# Editing a minibinder against a DUF3617 family protein

A tyrosine on a helix marks the binding site of the target, a DUF3617 family protein from Hyphomicrobiales. Small hydrophobic residues lie beside it, with an aspartate-bearing loop on one flank and a histidine-bearing loop on the other. All structures and binding outcomes described here were computed, and none was measured.

Target sequence: MALLGIGGSFGSSVVLAQSSGAACSQVGTDDTLRPLPADLVPAARRLFDLDASLSANYVRAATSLRCDQGRALMCYVGANLNCGKADASRSMAAADEYCRDNPEAVGIPMSVTGHATVYDWSCDGGSAKAGEQIVATDRRGFIADNWKRLD

Starting binder, 70 residues: MKEDDKVLFFDKETQELHEFENKEEFVEFLKKNPDIKLDKVEFIVIRPDGSLYPYTHLKRKKDGEIEIIN

Each step edited the best design so far, called the reference, and was compared with it.

## T56H

The binder's Thr56, on its fourth strand, only grazed the target's Asn80. Predicted binding was essentially undisturbed by T56H, and the reference stood. Histidine found no steady partner, while contact with the target's His115 passed from the binder's Pro54 to its Tyr55. Neither side chain at position 56 seemed to contribute much.

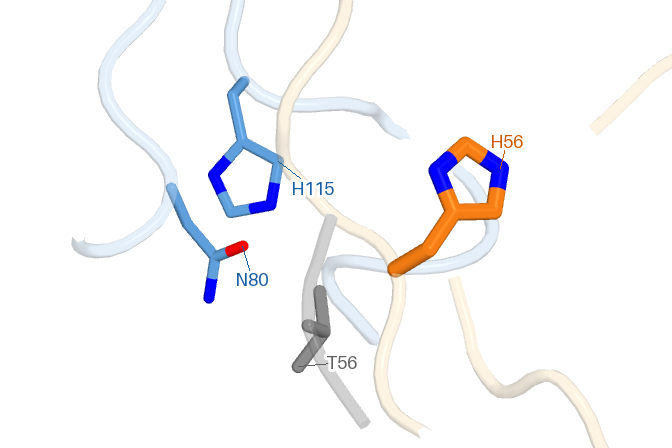
T56H near the target's Asn80 and His115, with the old side chain gray, the new one orange and target residues blue. The close-ups each come from a single predicted structure, whose polar contacts are dashed; a bond that most other predictions lack is treated as absent in the text.

## I44L

Ile44, on the binder's third strand, lay against the target's Ala62 and Val77. With I44L, the binder ranked above the reference in predicted binding, and the edit was kept. Leucine retained Ala62 and exchanged Val77 for Tyr58. Branching farther from the backbone probably let it reach the aromatic ring while remaining hydrophobic.

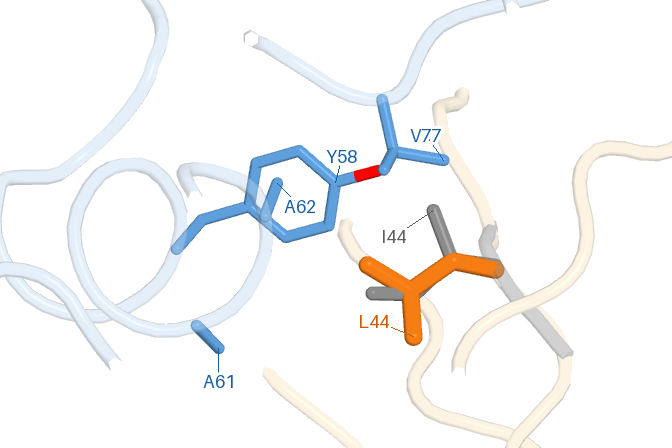
I44L with the target's Tyr58, Ala61, Ala62 and Val77.

## L8W and F10N

On the binder's first strand, Leu8 touched the target's Tyr58, and Phe10 covered Leu54, Ser55 and Tyr58. The predicted advantage went to the reference over L8W with F10N. The variant could not be placed reliably on the target. Tryptophan may have crowded the tyrosine, or asparagine may have left hydrophobic surface uncovered; the effects could not be separated.

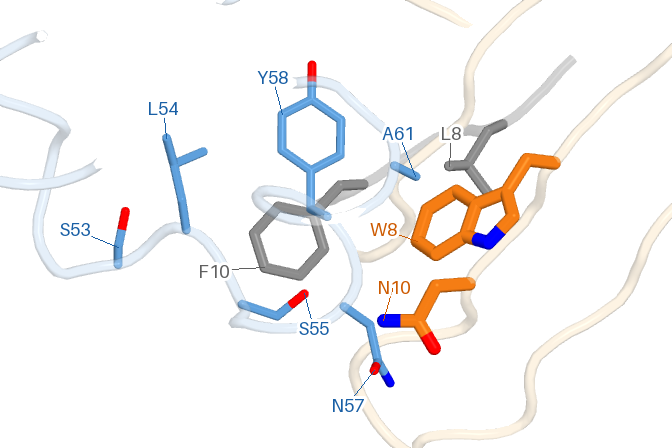
L8W and F10N with the target's Ser53, Leu54, Ser55, Asn57, Tyr58 and Ala61.

## N70D

The binder's C-terminal Asn70 made a backbone-to-backbone hydrogen bond with the target's Ser111. After N70D, the binder was predicted to hold more tightly, and became the reference. Aspartate rested against Ser111 and His115 and hydrogen-bonded to the histidine, while the binder's Thr56 gained contact with the target's Ala79. A carboxylate is a good acceptor for a histidine ring, which may explain the gain.

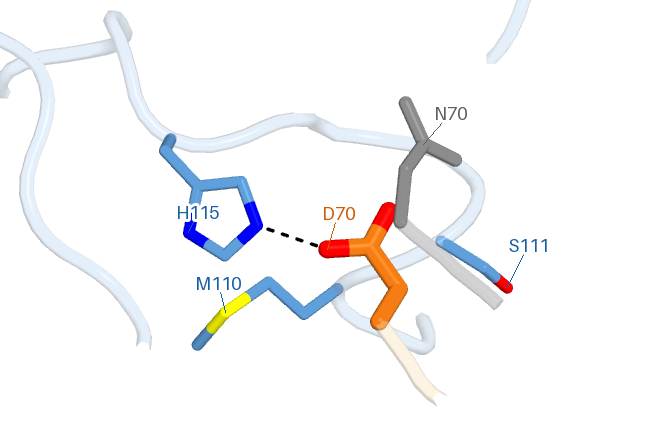
N70D with the target's Met110, Ser111 and His115.

## T56G

The binder's Thr56 now sat against the target's Ala79. T56G reinforced the modelled interaction and was carried forward. Glycine merely brushed Ala79 and Asn80, but the binder's Tyr53 gained a hydrogen bond to the target's His115. Since histidine had earlier been neutral here, the benefit may have come from glycine's backbone freedom, letting the adjoining loop settle.

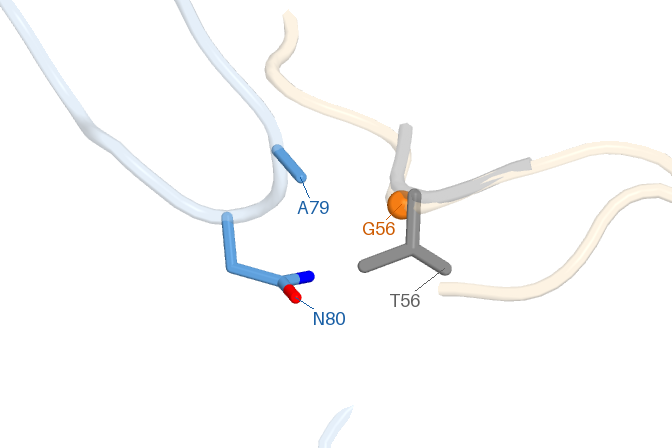
T56G with the target's Ala79 and Asn80.

## E42D

Glu42, on the binder's third strand, lay along the target's Leu54 and Tyr58. With E42D, predicted binding fell far below that of the reference, and the edit was dropped. No dependable binding arrangement emerged. Aspartate has the same charge but one methylene fewer, so it probably offered less nonpolar surface and held its charge too near the hydrophobic residues.

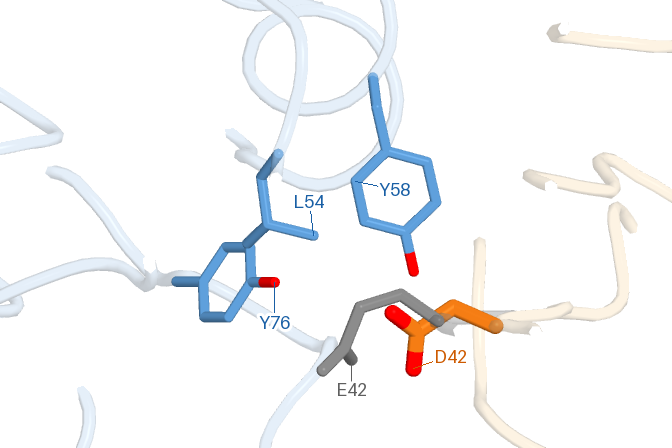
E42D with the target's Leu54, Tyr58 and Tyr76.

## P54I

The binder's loop residue Pro54 nestled against the target's Asn80, Leu81 and His115, and its backbone hydrogen-bonded to that of Asn80. In the predicted comparison with P54I, the reference won by a wide margin. The variant's position on the target was uncertain. Isoleucine is hydrophobic too, so the loss more likely reflected proline's compact shape or its restraint of the loop.

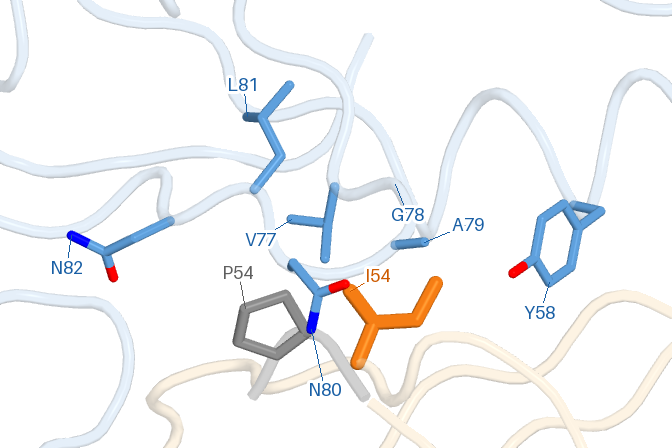
P54I, with the variant laid onto the earlier design's pose, beside the target's Tyr58 and Val77 to Asn82.

## Q15K and H57E

Gln15, on the binder's second strand, hydrogen-bonded to the backbone of the target's Ser53; the binder's His57 had no lasting partner on the target. After Q15K and H57E, the binder was expected to hold far more loosely, and both were discarded. Lysine touched Ser53 without the hydrogen bond, the binder's Phe10 also reached Ser53, and Glu57 remained unengaged. These modest changes did not explain so large a loss.

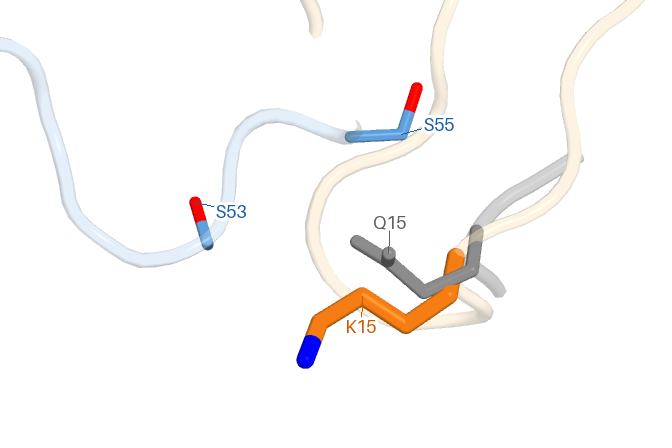
Q15K with the target's Ser53 and Ser55.

## P54Y and Y55M

The binder's Pro54 engaged the target's Asn80, Leu81 and His115, while its neighbour Tyr55 skimmed Gly78, Ala79 and Asn80. P54Y with Y55M severely undermined the predicted interaction, leaving the reference in place. No reliable complex was modelled. Losing proline was a plausible cause, given the result with isoleucine, although methionine could have contributed.

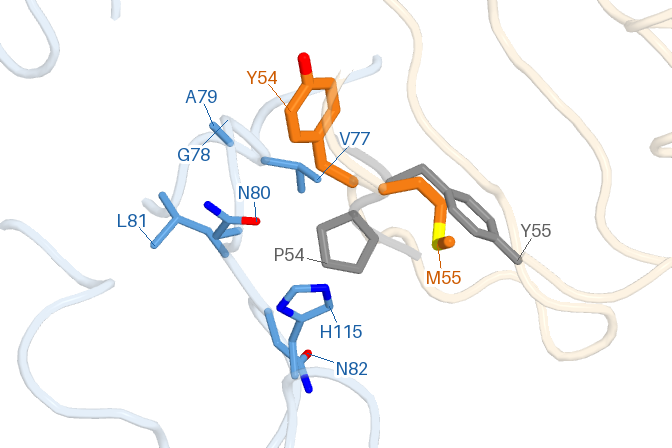
P54Y and Y55M with the target's Val77 to Asn82 and His115.

## K12F and Q15K

The binder's loop residue Lys12 formed a salt bridge with the target's Asp51 and touched Ser53 and Leu54, while the binder's Gln15 bonded to the Ser53 backbone. With K12F and Q15K, the binder ranked above the reference in predicted binding, and both edits were kept.

Phe12 lay against Asp51 and Leu54, and Lys15 against Ser53. Elsewhere, the binder's Phe10 exchanged the target's Tyr58 for Ser53, its Leu17 reached Ser55, and its Glu42 left Leu54 and hydrogen-bonded to Tyr76. Covering the target's leucine with a ring may have outweighed an exposed salt bridge, though neither edit was tested alone. Lys15 had now appeared in both a gain and a loss, so its value remained unclear.

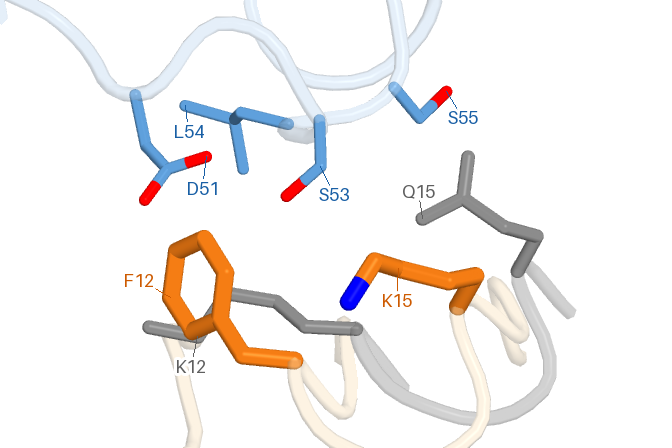
K12F and Q15K with the target's Asp51, Ser53, Leu54 and Ser55.

## L52F

Leu52, in a binder loop, rested on the target's Ala62 and Val77. Against L52F, the reference held a large predicted advantage and was retained. The variant had no trustworthy placement. A rigid phenyl ring was probably too bulky for the space leucine had filled.

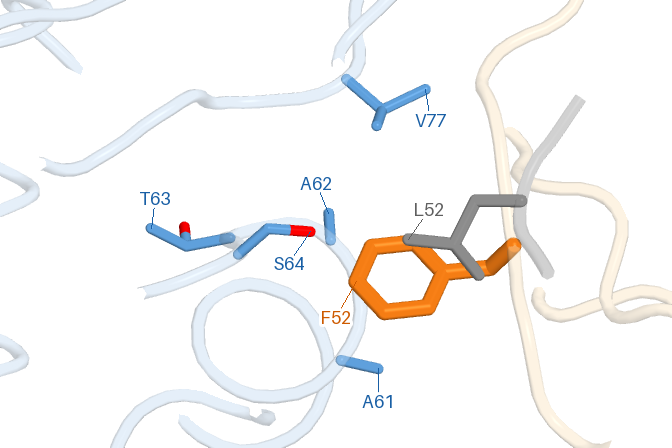
L52F, with the variant laid onto the earlier design's pose, beside the target's Ala61 to Ser64 and Val77.

## F12Y

The binder's Phe12 covered the target's Asp51 and Leu54. After F12Y, the binder was predicted to hold about as tightly as the reference, so phenylalanine stayed. Tyrosine kept the same partners, and the binder's Glu42 regained the target's Leu54. The ring apparently did the work, with the hydroxyl adding little.

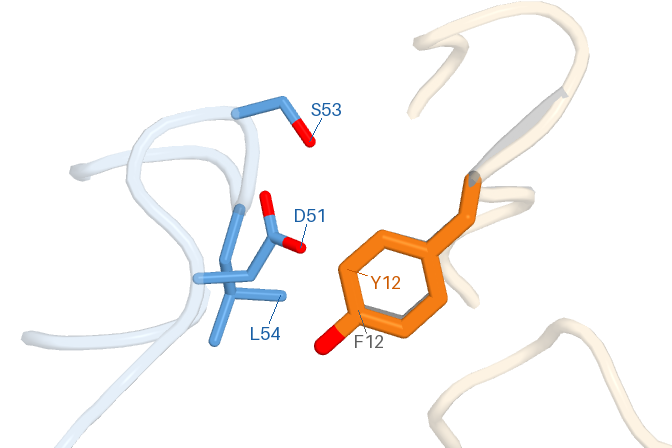
F12Y with the target's Asp51, Ser53 and Leu54.

## F43L

Phe43, on the binder's third strand, hydrogen-bonded through its backbone to the target's Tyr58. F43L weakened the computed interaction and was set aside. That bond survived, but the binder's Tyr53 lost the target's His115, its Pro54 lost the backbone bond to Asn80, and its Asp70 lost Met110. The phenyl ring may have supported the binder's own fold, positioning these residues indirectly.

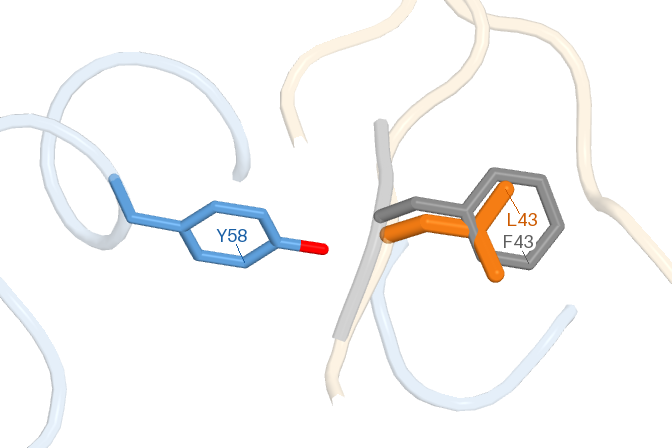
F43L with the target's Tyr58.

## L17P

Leu17, on the binder's second strand, touched the target's Ser55 and Tyr58. With L17P, the binder ranked far below the reference in predicted binding, and leucine was retained. How the variant would sit on the target was unresolved. Proline lacks a backbone amide hydrogen and fits strands poorly, so it probably disturbed the sheet as well as removing leucine's contacts.

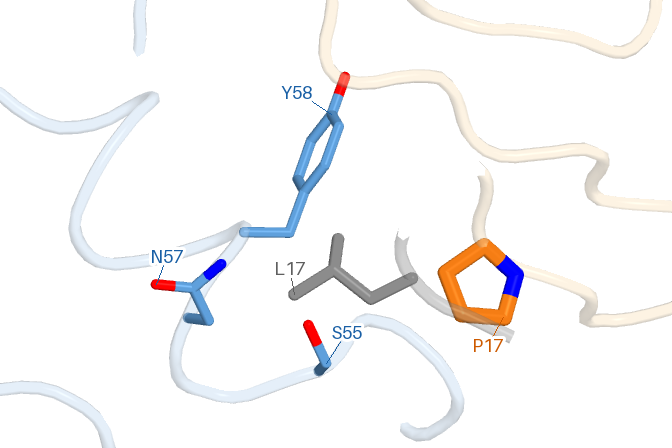
L17P with the target's Ser55, Asn57 and Tyr58.

## D70T

The binder's Asp70 lay against the target's Met110, Ser111 and His115 and hydrogen-bonded to the histidine. The predicted comparison with D70T favored the reference, which stood. Threonine made only glancing contact with Asn80 and Ser111. The binder's Pro54 lost its backbone bond to Asn80, although its Glu42 regained the target's Leu54. That aspartate outranked both neutral residues suggested that the carboxylate mattered.

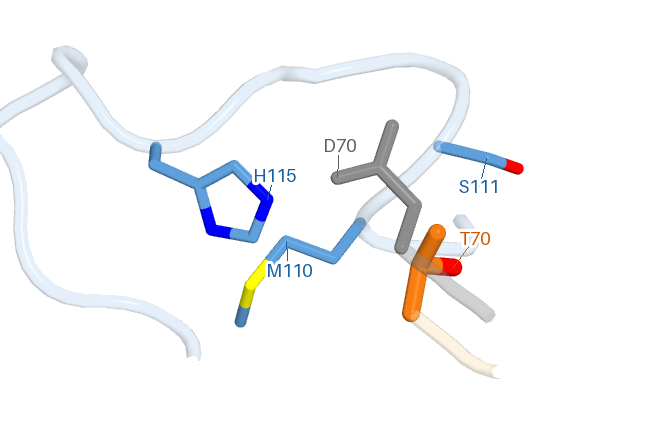
D70T with the target's Met110, Ser111 and His115.

## L8Y and Y55M

The binder's Leu8 touched the target's Tyr58, and its Tyr55 lightly met Gly78, Ala79 and Asn80. After L8Y and Y55M, the binder was expected to hold more loosely, and neither was kept. Tyr8 touched Tyr58 and added Ala61, while Met55 remained marginal. However, the binder's Pro54 lost its backbone bond to Asn80, and its Asp70 lost His115 altogether. Either edit might have shifted the binder enough to loosen that flank.

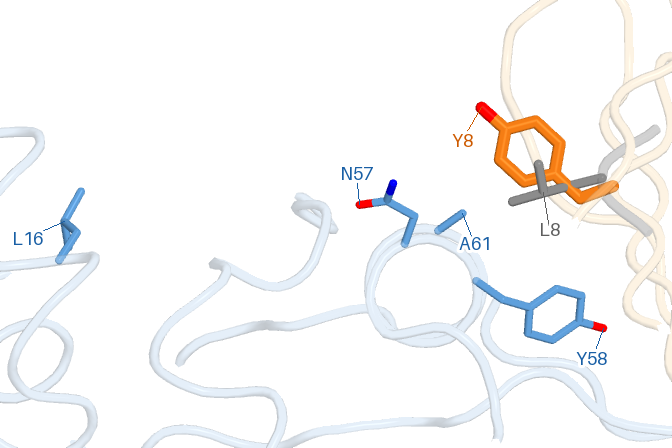
L8Y with the target's Leu16, Asn57, Tyr58 and Ala61.

## The resulting design

The best design carried I44L, N70D, T56G, K12F and Q15K. Its predicted binding was far better than that of the start, and its interface was modelled with confidence.

Final sequence: MKEDDKVLFFDFETKELHEFENKEEFVEFLKKNPDIKLDKVEFLVIRPDGSLYPYGHLKRKKDGEIEIID

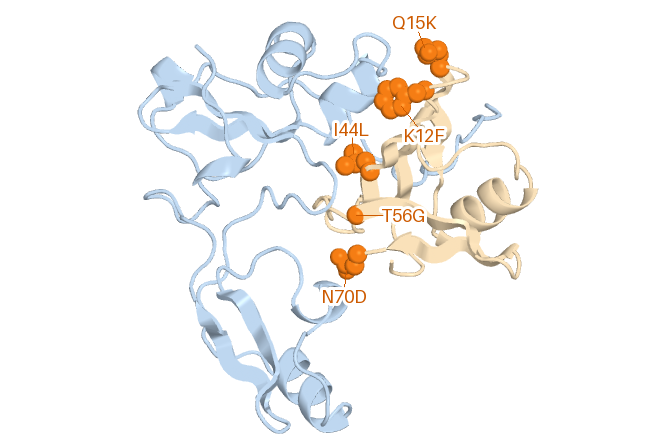
The whole final complex, with the target pale blue, the binder pale orange and side chains that differ from the start as orange spheres.

## What the target favors

The predictions favored surrounding the target's Tyr58 with leucines at binder positions 8, 17 and 44 and a full-length glutamate at 42, which also bonded to the target's Tyr76. The binder's backbone at 43 and 44 supplied hydrogen bonds to Tyr58, and phenylalanine was preferred to leucine at 43. The target's Ala62 and Val77 suited leucine at binder positions 44 and 52.

On one flank, the best design covered the target's Leu54 with aromatic rings at binder positions 10 and 12, needing no salt bridge to Asp51. On the other, the target's Asn80, Leu81 and His115 favored proline at binder position 54, helped by glycine at 56, while His115 was also met by the binder's Tyr53 and Asp70.

The predictions argued against shortening the binder's Glu42, enlarging Leu52, replacing Pro54, placing proline in the strand at 17 or neutralizing position 70. Larger rings at binder position 8 were also disfavored, though they were tested only alongside other edits.